The target is the bacterial flagellar assembly factor FliW.

Target sequence: MIRMSPLLCRKRHMKDEVIRFKHVRFEEQEVSRERVIEFPDGVPGFEQFKSFAVFSNPESEPFQWLLSIENEQLGFVVINPLMIWAEYDPRISREDLKSLEVDDPEDVVIYTIVTLTDDPMGVTANLSGPILLNSANMKARQLALLDDRYTTKHKILDTLQV

Starting nanobody, numbered sequentially along the chain: EVQLVESGGGLVQPGGSLRLSCAASGFTSNVIGSYWVRQAPGKGLEWVATIITANGTIYYVDSVKGRFTISRDNAKKSLYLQMNSLRAEDTAVYYCARLGLESDDDSDYYYLRTYRGQGTLVTVSS

Here is the predicted structure of the unmutated complex.
């Protein structure tokens, strides 16, 4: 059975449809339908939730929130790895790009999930599991890289001090 | 081959302004991000500002917000950094950089590759 978010059931004319949803980390939010990100396979560990949106808070830049529009309690802190690392050169399989229907590589946006801790010096990013977004169709997928240089707990502030 | 050439650096007094330019030649397609980094004397590289190709989103490091503006021309051939209200701590070699998504011939893989120019020196001193 295909689950459809109730927040996506209404079509509106003229312009971008606005989707309202609630999330525990934020007050009620609005997002245009064209900015909804679909994870066809879900996110590992949360595979049943497939529709997300990215939100920014100016006070937390360059960090952003990847929020489920289907589950009020599900969200991730994300960052584009280029904000932190001068060189991030992973290999990405052609099959993974094909599964996102990437025709033009310039449409690709990269995010990495950030793990926050009580100690700001302990904040890490998952460089071995980047999220790739095809901005042309708004489909995304979290990859699993096979590259010993990148870990799931790469400390962010140590990189910035070098 | 891709070549990035920065220009516009120089000596300026505190509170002054400079505009850095970056010209790219060679492989100019498949660029997914363009950015500036800087290296102060005796320090490591510090990220300054980024523009994302796909959606035009712009980010700045906190220390330059409100003072620096990153931009591209409409043909997407040049990258700029307008630097206003300059401070002594902005003294650094500034590098233009790009992230490309590239493939080898007949490879099963794409590669994210970073390119960085040779830099242009900005000195803020009275």
């Amino acid at each position: 059975m295909i689950r459809m978010s109730p927040l996506l059931c209404r079509k509106r004319h003229m312009k971008d449809e606005v989707i309202r949803f609630k999330h525990v980390r934020f007050e009620e939010q609005e997002v245009s339908r064209e900015r909804v990100i679909e994870f066809p396979d879900g996110v590992p560990g949360f595979e049943q939730f497939k529709s997300f949106a990215v939100f920014s808070n100016p006070e937390s830049e360059p960090f952003q929130w990847l929020l489920s529009i289907e589950n009020e309690q599900l969200g991730f802190v994300v960052i584009n790895p280029l904000m932190i690392w001068a060189e991030y050169d992973p290999r990405i399989s052609r099959e993974d790009l094909k599964s996102l229907e990437v025709d033009d590589p310039e449409d690709v946006v990269i995010y990495t999930i950030v793990t926050l801790t009580d100690d700001p010096m302990g904040v890490t990013a998952n460089l071995s599991g980047p999220i790739l977004l095809n901005s042309a169709n708004m489909k995304a997928r979290q990859l699993a890289l096979l590259d010993d240089r990148y870990t799931t707990k790469h400390k962010i502030l140590d990189t910035l001090q070098v | 081959e891709v070549q990035l050439v920065e220009s516009g650096g120089g000596l300026v007094q505190p509170g002054g302004s400079l505009r850095l330019s970056c010209a790219a030649s060679g492989f100019t397609s498949n660029v997914i991000g363009s950015y500036w980094v800087r290296q102060a004397p005796g320090k490591g590289l510090e990220w300054v500002a980024t523009i994302i190709t796909a959606n035009g989103t712009i980010y700045y490091v906190d220390s330059v917000k409100g003072r620096f503006t990153i931009s591209r021309d409409n043909a997407k051939k040049s990258l700029y950094l307008q630097m206003n209200s300059l401070r002594a701590e902005d003294t650094a070699v500034y590098y233009c950089a790009r992230l490309g998504l590239e493939s080898d011939d007949d490879s099963d893989y794409y590669y994210l590759r970073t390119y960085r120019g040779q830099g242009t020196l900005v000195t803020v001193s009275s």

All structures and binding effects described here are inferred by computation rather than observed in experiments.

## Variant 1: S29->D and T57->D

Per the model, binding after S29->D and T57->D improves relative to the starting nanobody. In CDR1, S29 only grazes target E106, and D29 puts a like charge beside it. Position 57, in CDR2, has no steady target contact before or after. These contacts do not explain the gain, and neither replacement can be credited alone. Both enter the parent sequence, the best design so far, on which each new variant is built.

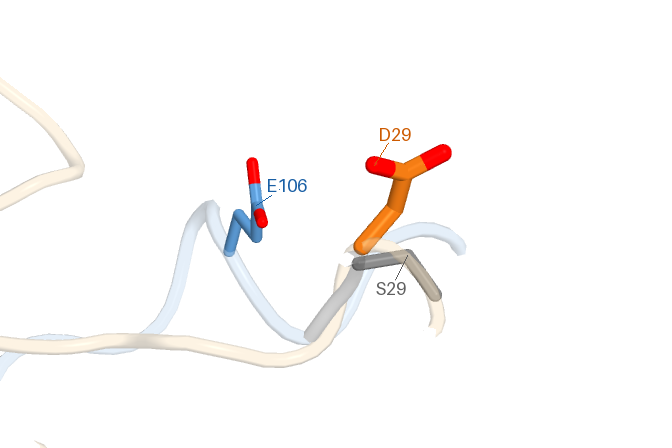
S29->D beside target E106, with the old side chain gray, the new one orange and the target blue. These views use one predicted model apiece and draw its polar contacts as dashes; the description keeps to bonds found in a majority of the models.

## Variant 2: I32->F

The I32->F variant is predicted to bind far worse than the parent sequence. I32, in CDR1, lightly touches target P105, E106, V108 and I110, whereas F32 cannot be placed reliably. An aromatic ring may be too bulky for this space. I32 stays.

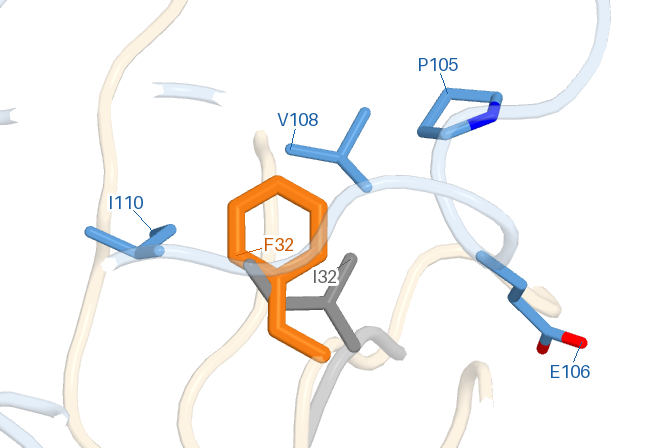
I32->F with target P105, E106, V108 and I110.

## Variant 3: T53->N and Y110->R

With T53->N and Y110->R, computed binding comes out far weaker than for the parent sequence. T53 rests against target E106. Y110, in CDR3, pairs its backbone with target I92, hydrogen-bonds to R94 and lies against R94 and L97. The variant's pose is uncertain. An arginine beside target R94 could be repelled, but either replacement may be responsible, and both are dropped.

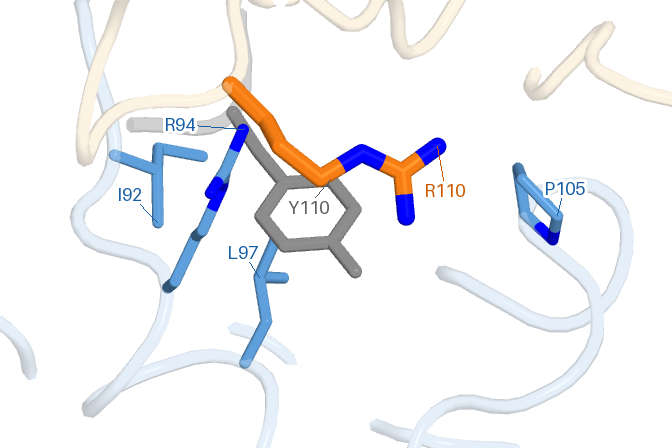
Y110->R with target I92, R94, L97 and P105.

## Variant 4: T114->N

After T114->N, modelled binding moves neither up nor down. In CDR3, T114 leans on target E87, while N114 instead hydrogen-bonds to the backbone of target A86. The trade appears even, and the parent sequence keeps T114.

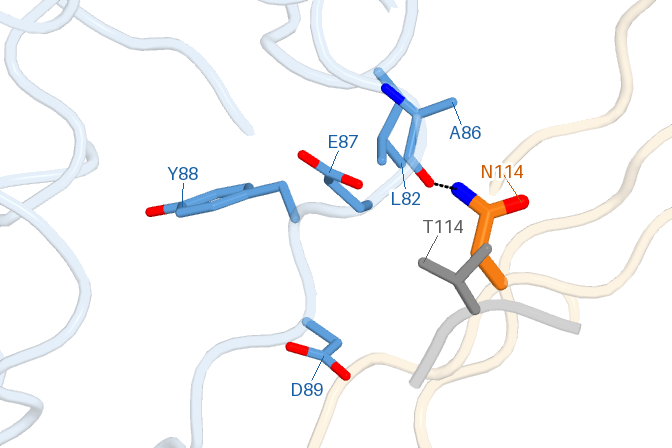
T114->N near target A86, E87 and Y88.

## Variant 5: Y59->W and S107->T

The variant with Y59->W and S107->T is expected to bind about as well as the parent sequence. In CDR2, Y59 hydrogen-bonds to target Q64 and contacts M83; W59 loses the bond but spreads across target E61, Q64 and M83. In CDR3, the backbone hydrogen bond from S107 to target R94 gives way to a light touch, and binder L101 leaves target V108. Wider packing may offset these losses. Neither replacement is kept.

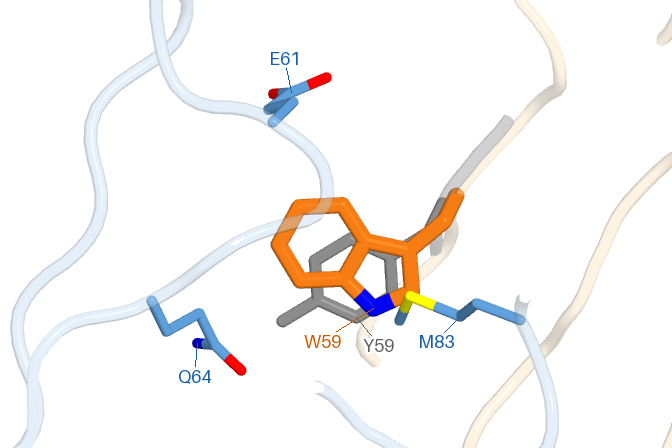
Y59->W with target E61, Q64 and M83.

## Variant 6: Y59->L

With Y59->L, predicted binding comes out weaker than for the parent sequence. Tyrosine offers a ring to target M83 and a hydrogen bond to target Q64. Leucine is shorter and has no polar group, which may account for the decline, although its placement is too uncertain to tell. Y59 stays.

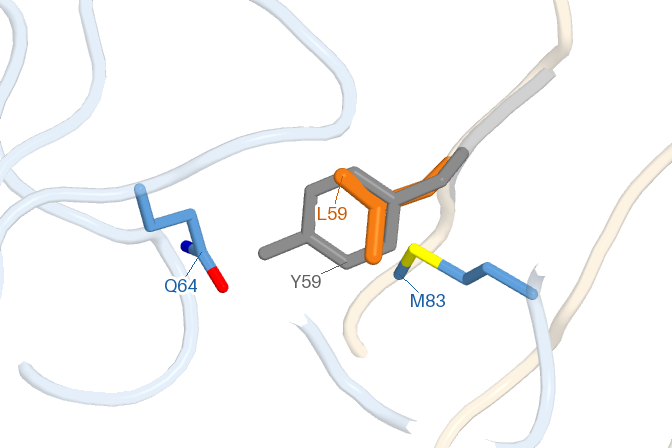
Y59->L with target Q64 and M83.

## Variant 7: L99->K

Per the model, binding after L99->K rises sharply. L99, in CDR3, sits against target L82. K99 preserves that contact and adds hydrogen bonds to the backbone of target A86 and Y88. Lysine probably suits this loop because its hydrocarbon stem can pack while its amino group reaches backbone carbonyls.

Nearby, binder I32 and I52 settle onto target L82 as binder Y35 leaves it, and binder Y59 meets target N80. K99 joins the parent sequence.

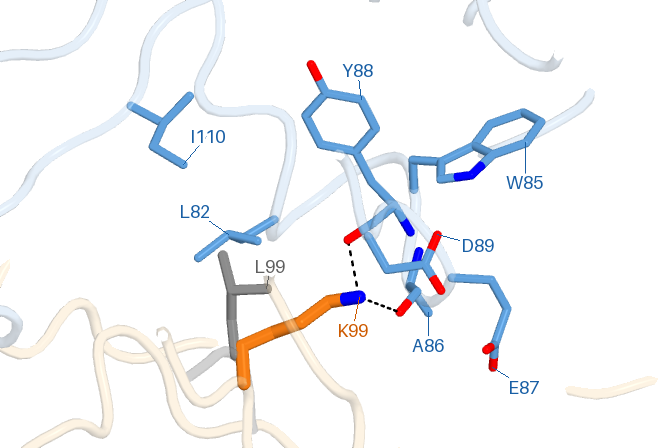
L99->K among target L82, W85, A86 and Y88.

## Variant 8: T53->K and Y59->R

For the variant with T53->K and Y59->R, predicted binding is essentially unchanged. K53 keeps threonine's contact with target E106 and adds a salt bridge. R59 gives up target Q64 and N80, but lies against target P62 and M83 and hydrogen-bonds to the M83 backbone. Binder W47 shifts from target M83 to V162, while binder I52 picks up M83. The two effects cannot be separated, and neither replacement is carried forward.

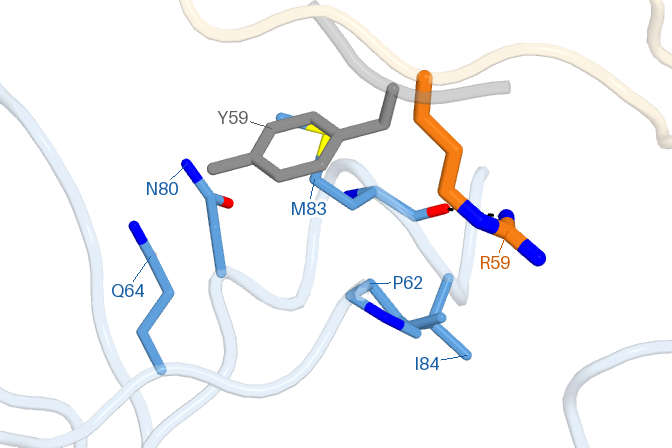
Y59->R with target P62, Q64, N80 and M83.

## Variant 9: S103->D

With S103->D, computed binding is about equal to that of the parent sequence. This CDR3 position exchanges a hydrogen bond with target R94 for a salt bridge, while binder Y110 loses its own hydrogen bond to R94. The charge pair may simply substitute for what it displaces. S103 is retained.

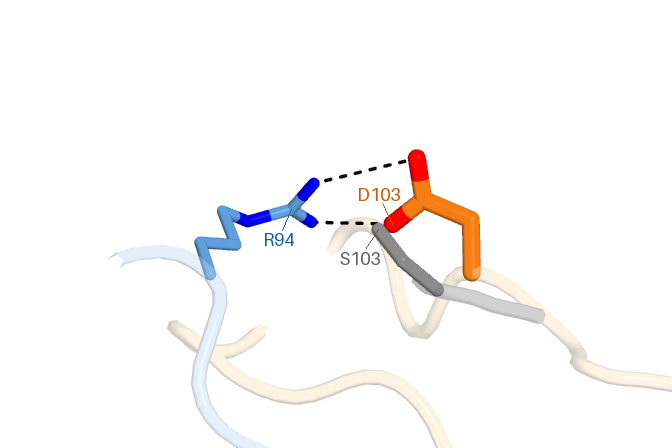
S103->D beside target R94.

## Variant 10: D29->R and L112->V

After D29->R and L112->V, modelled binding holds level. R29 removes the like charge near target E106 but finds no steady partner. V112, like L112, contacts target D89 and P90, and it adds a backbone hydrogen bond with P90. Binder W47 and T50 gain bonds to the target M83 backbone, while binder I32, I52 and Y59 each lose some packing. The parent sequence is unchanged.

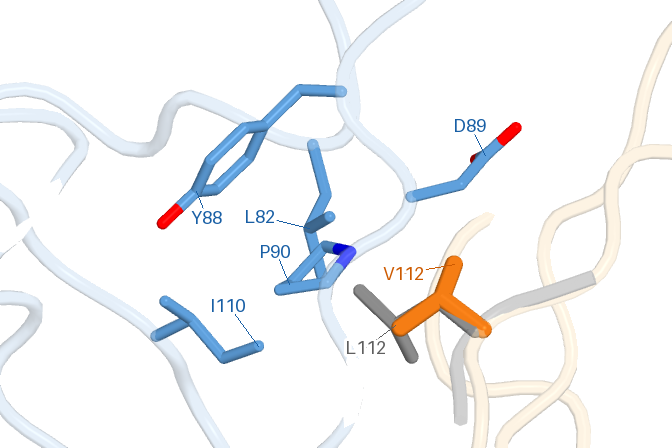
L112->V near target Y88, D89 and P90.

## Variant 11: N30->Q

The N30->Q variant is predicted to bind no differently from the parent sequence. In CDR1, N30 makes a backbone hydrogen bond to target E106, whereas the longer Q30 rests on target P105. Binder L112 also gains contact with target Y88. The exchange seems to bring no net benefit, so N30 stays.

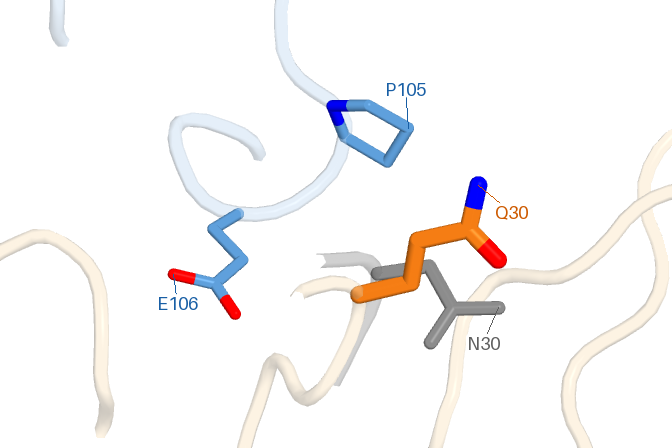
N30->Q with target P105 and E106.

## Variant 12: K99->H

With K99->H, predicted binding comes out much weaker. Histidine still touches target L82, but the hydrogen bonds to the backbone of target A86 and Y88 disappear, and binder Y59 loses target N80. Polarity alone appears insufficient: the shorter, mostly neutral histidine probably lacks lysine's reach and charge. K99 remains.

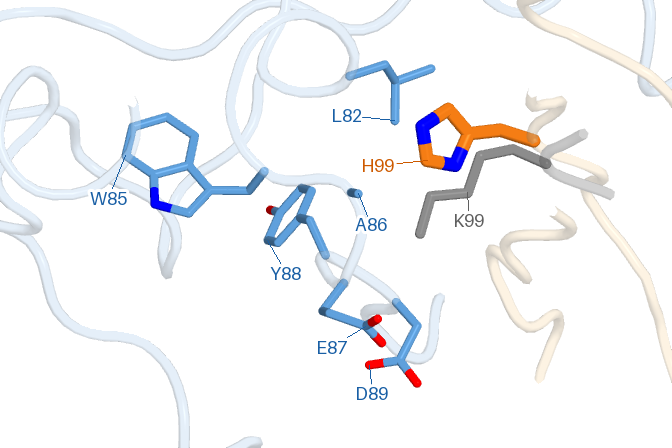
K99->H among target L82, W85, A86 and Y88.

## Variant 13: K99->F

Per the model, binding after K99->F falls steeply. The ring contacts target L82, Y88 and I110 but cannot make lysine's hydrogen bonds. Binder L112 gains target I92, while binder I32 and I52 lose target L82 and binder Y59 loses target N80. Together with leucine and histidine, this suggests that packing cannot replace bonding to the loop backbone. The parent sequence keeps K99.

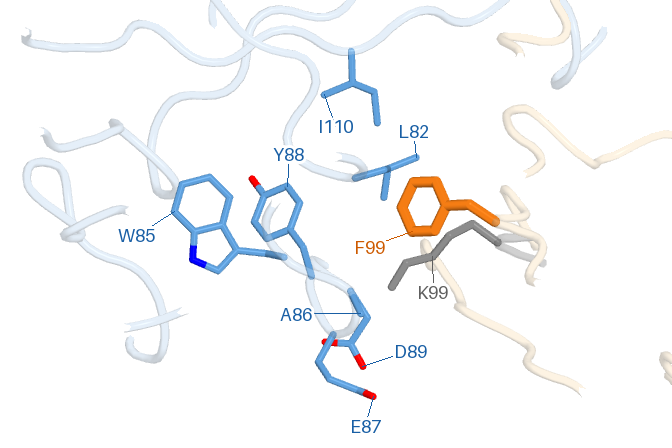
K99->F among target L82, A86, Y88 and I110.

## Variant 14: G33->A

The G33->A variant is predicted to bind better than the parent sequence. G33, in CDR1, hardly reaches target L82, while alanine's methyl group sits against it. Binder Y35 also gains packing with target L82 and I84 and a hydrogen bond to the L82 backbone, although binder I32 loses target I110 and binder Y59 loses target N80. The methyl probably fills a small gap and may steady the binder's backbone. A33 is carried forward.

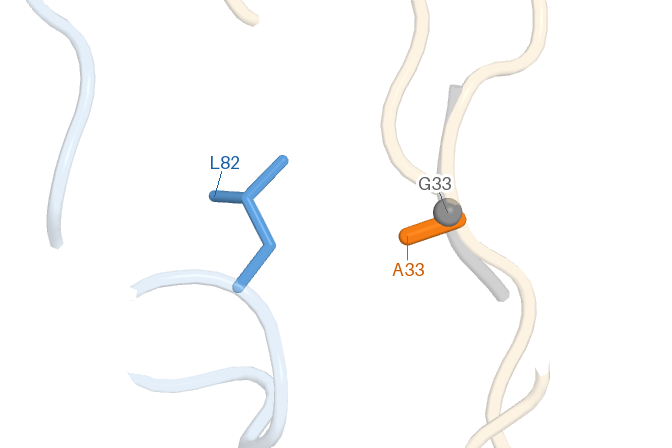
G33->A beside target L82.

## Variant 15: Y111->G

With Y111->G, computed binding roughly matches that of the parent sequence. In CDR3, Y111 only brushes target P90, and G111 is similarly loose against target D89 and P90. Binder N30 gains target P105, while binder S103 loses its bond to target R94 and binder L112 leaves target D89. The ring seems to contribute little, but removing it brings no gain, so Y111 stays.

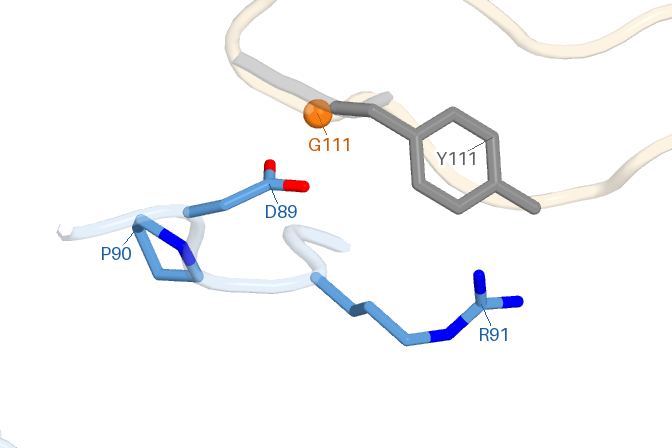
Y111->G with target D89, P90 and R91.

## Variant 16: A54->L

After A54->L, modelled binding drops far below that of the parent sequence. In CDR2, A54 fits against target D107, whereas L54 only skims target E106, D107, V109 and S135. Some contacts form elsewhere, but binder A33 loses target L82 and binder Y35 loses target I84. The larger side chain may nudge the nanobody out of position. A54 is retained.

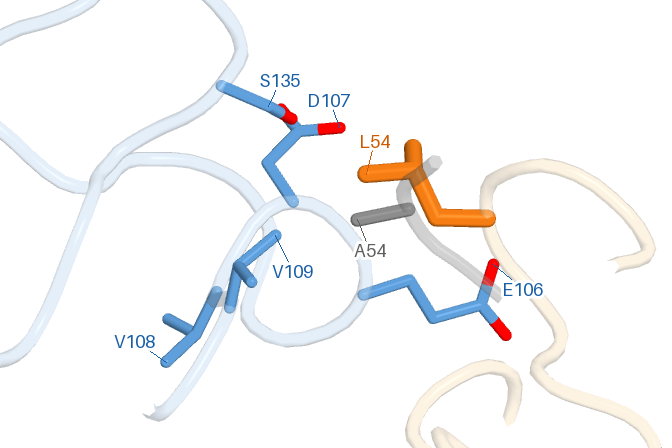
A54->L with target E106, D107, V109 and S135.

## The resulting design

The best design carries S29->D, G33->A, T57->D and L99->K, and is predicted to bind far better than the starting nanobody, with a confidently modelled interface.

Final sequence: EVQLVESGGGLVQPGGSLRLSCAASGFTDNVIASYWVRQAPGKGLEWVATIITANGDIYYVDSVKGRFTISRDNAKKSLYLQMNSLRAEDTAVYYCARKGLESDDDSDYYYLRTYRGQGTLVTVSS

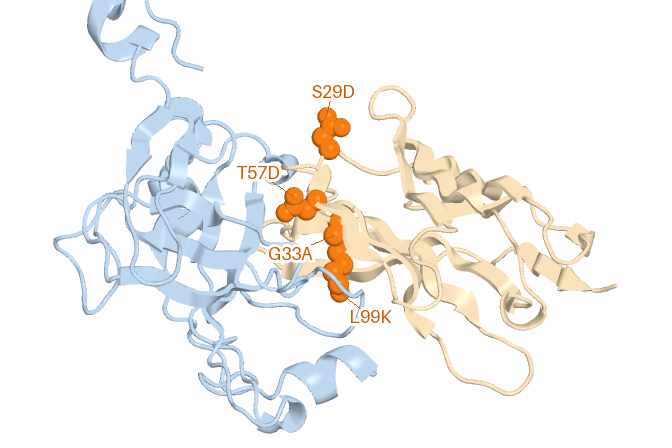
The final complex, with FliW pale blue, the nanobody pale orange and side chains that differ from the start as orange spheres.

## What FliW wants from a binder

The predictions favor a binder that both packs against the target loop from L82 to Y88 and hydrogen-bonds to its backbone. Lysine is the clear preference at binder position 99; in the final model it lies against target W85 and bonds to the A86 backbone. Alanine is favored over glycine at 33, beside target L82. Binder I32, Y35, V37, W47, T50 and I52 complete the cover over the hydrophobic target stretch from L82 to W85. At binder position 59, a long side chain able to hydrogen-bond seems suitable: tyrosine serves, and tryptophan and arginine are tolerated, though each is tested only alongside another replacement.

Further along, binder D108 and Y110 pair backbones with target R94 and I92, and Y110 rests on target R94 and L97. Binder N30 and V31 make backbone hydrogen bonds to target E106, and the small A54 fits against target D107.

The predictions disfavor leucine, histidine or phenylalanine at binder position 99, added bulk at 32 or 54, leucine at 59, and T53->N combined with Y110->R. Variants with new salt bridges to target R94 or E106 bring no predicted gain, so close fit and backbone hydrogen bonds appear to be the better guide on this surface.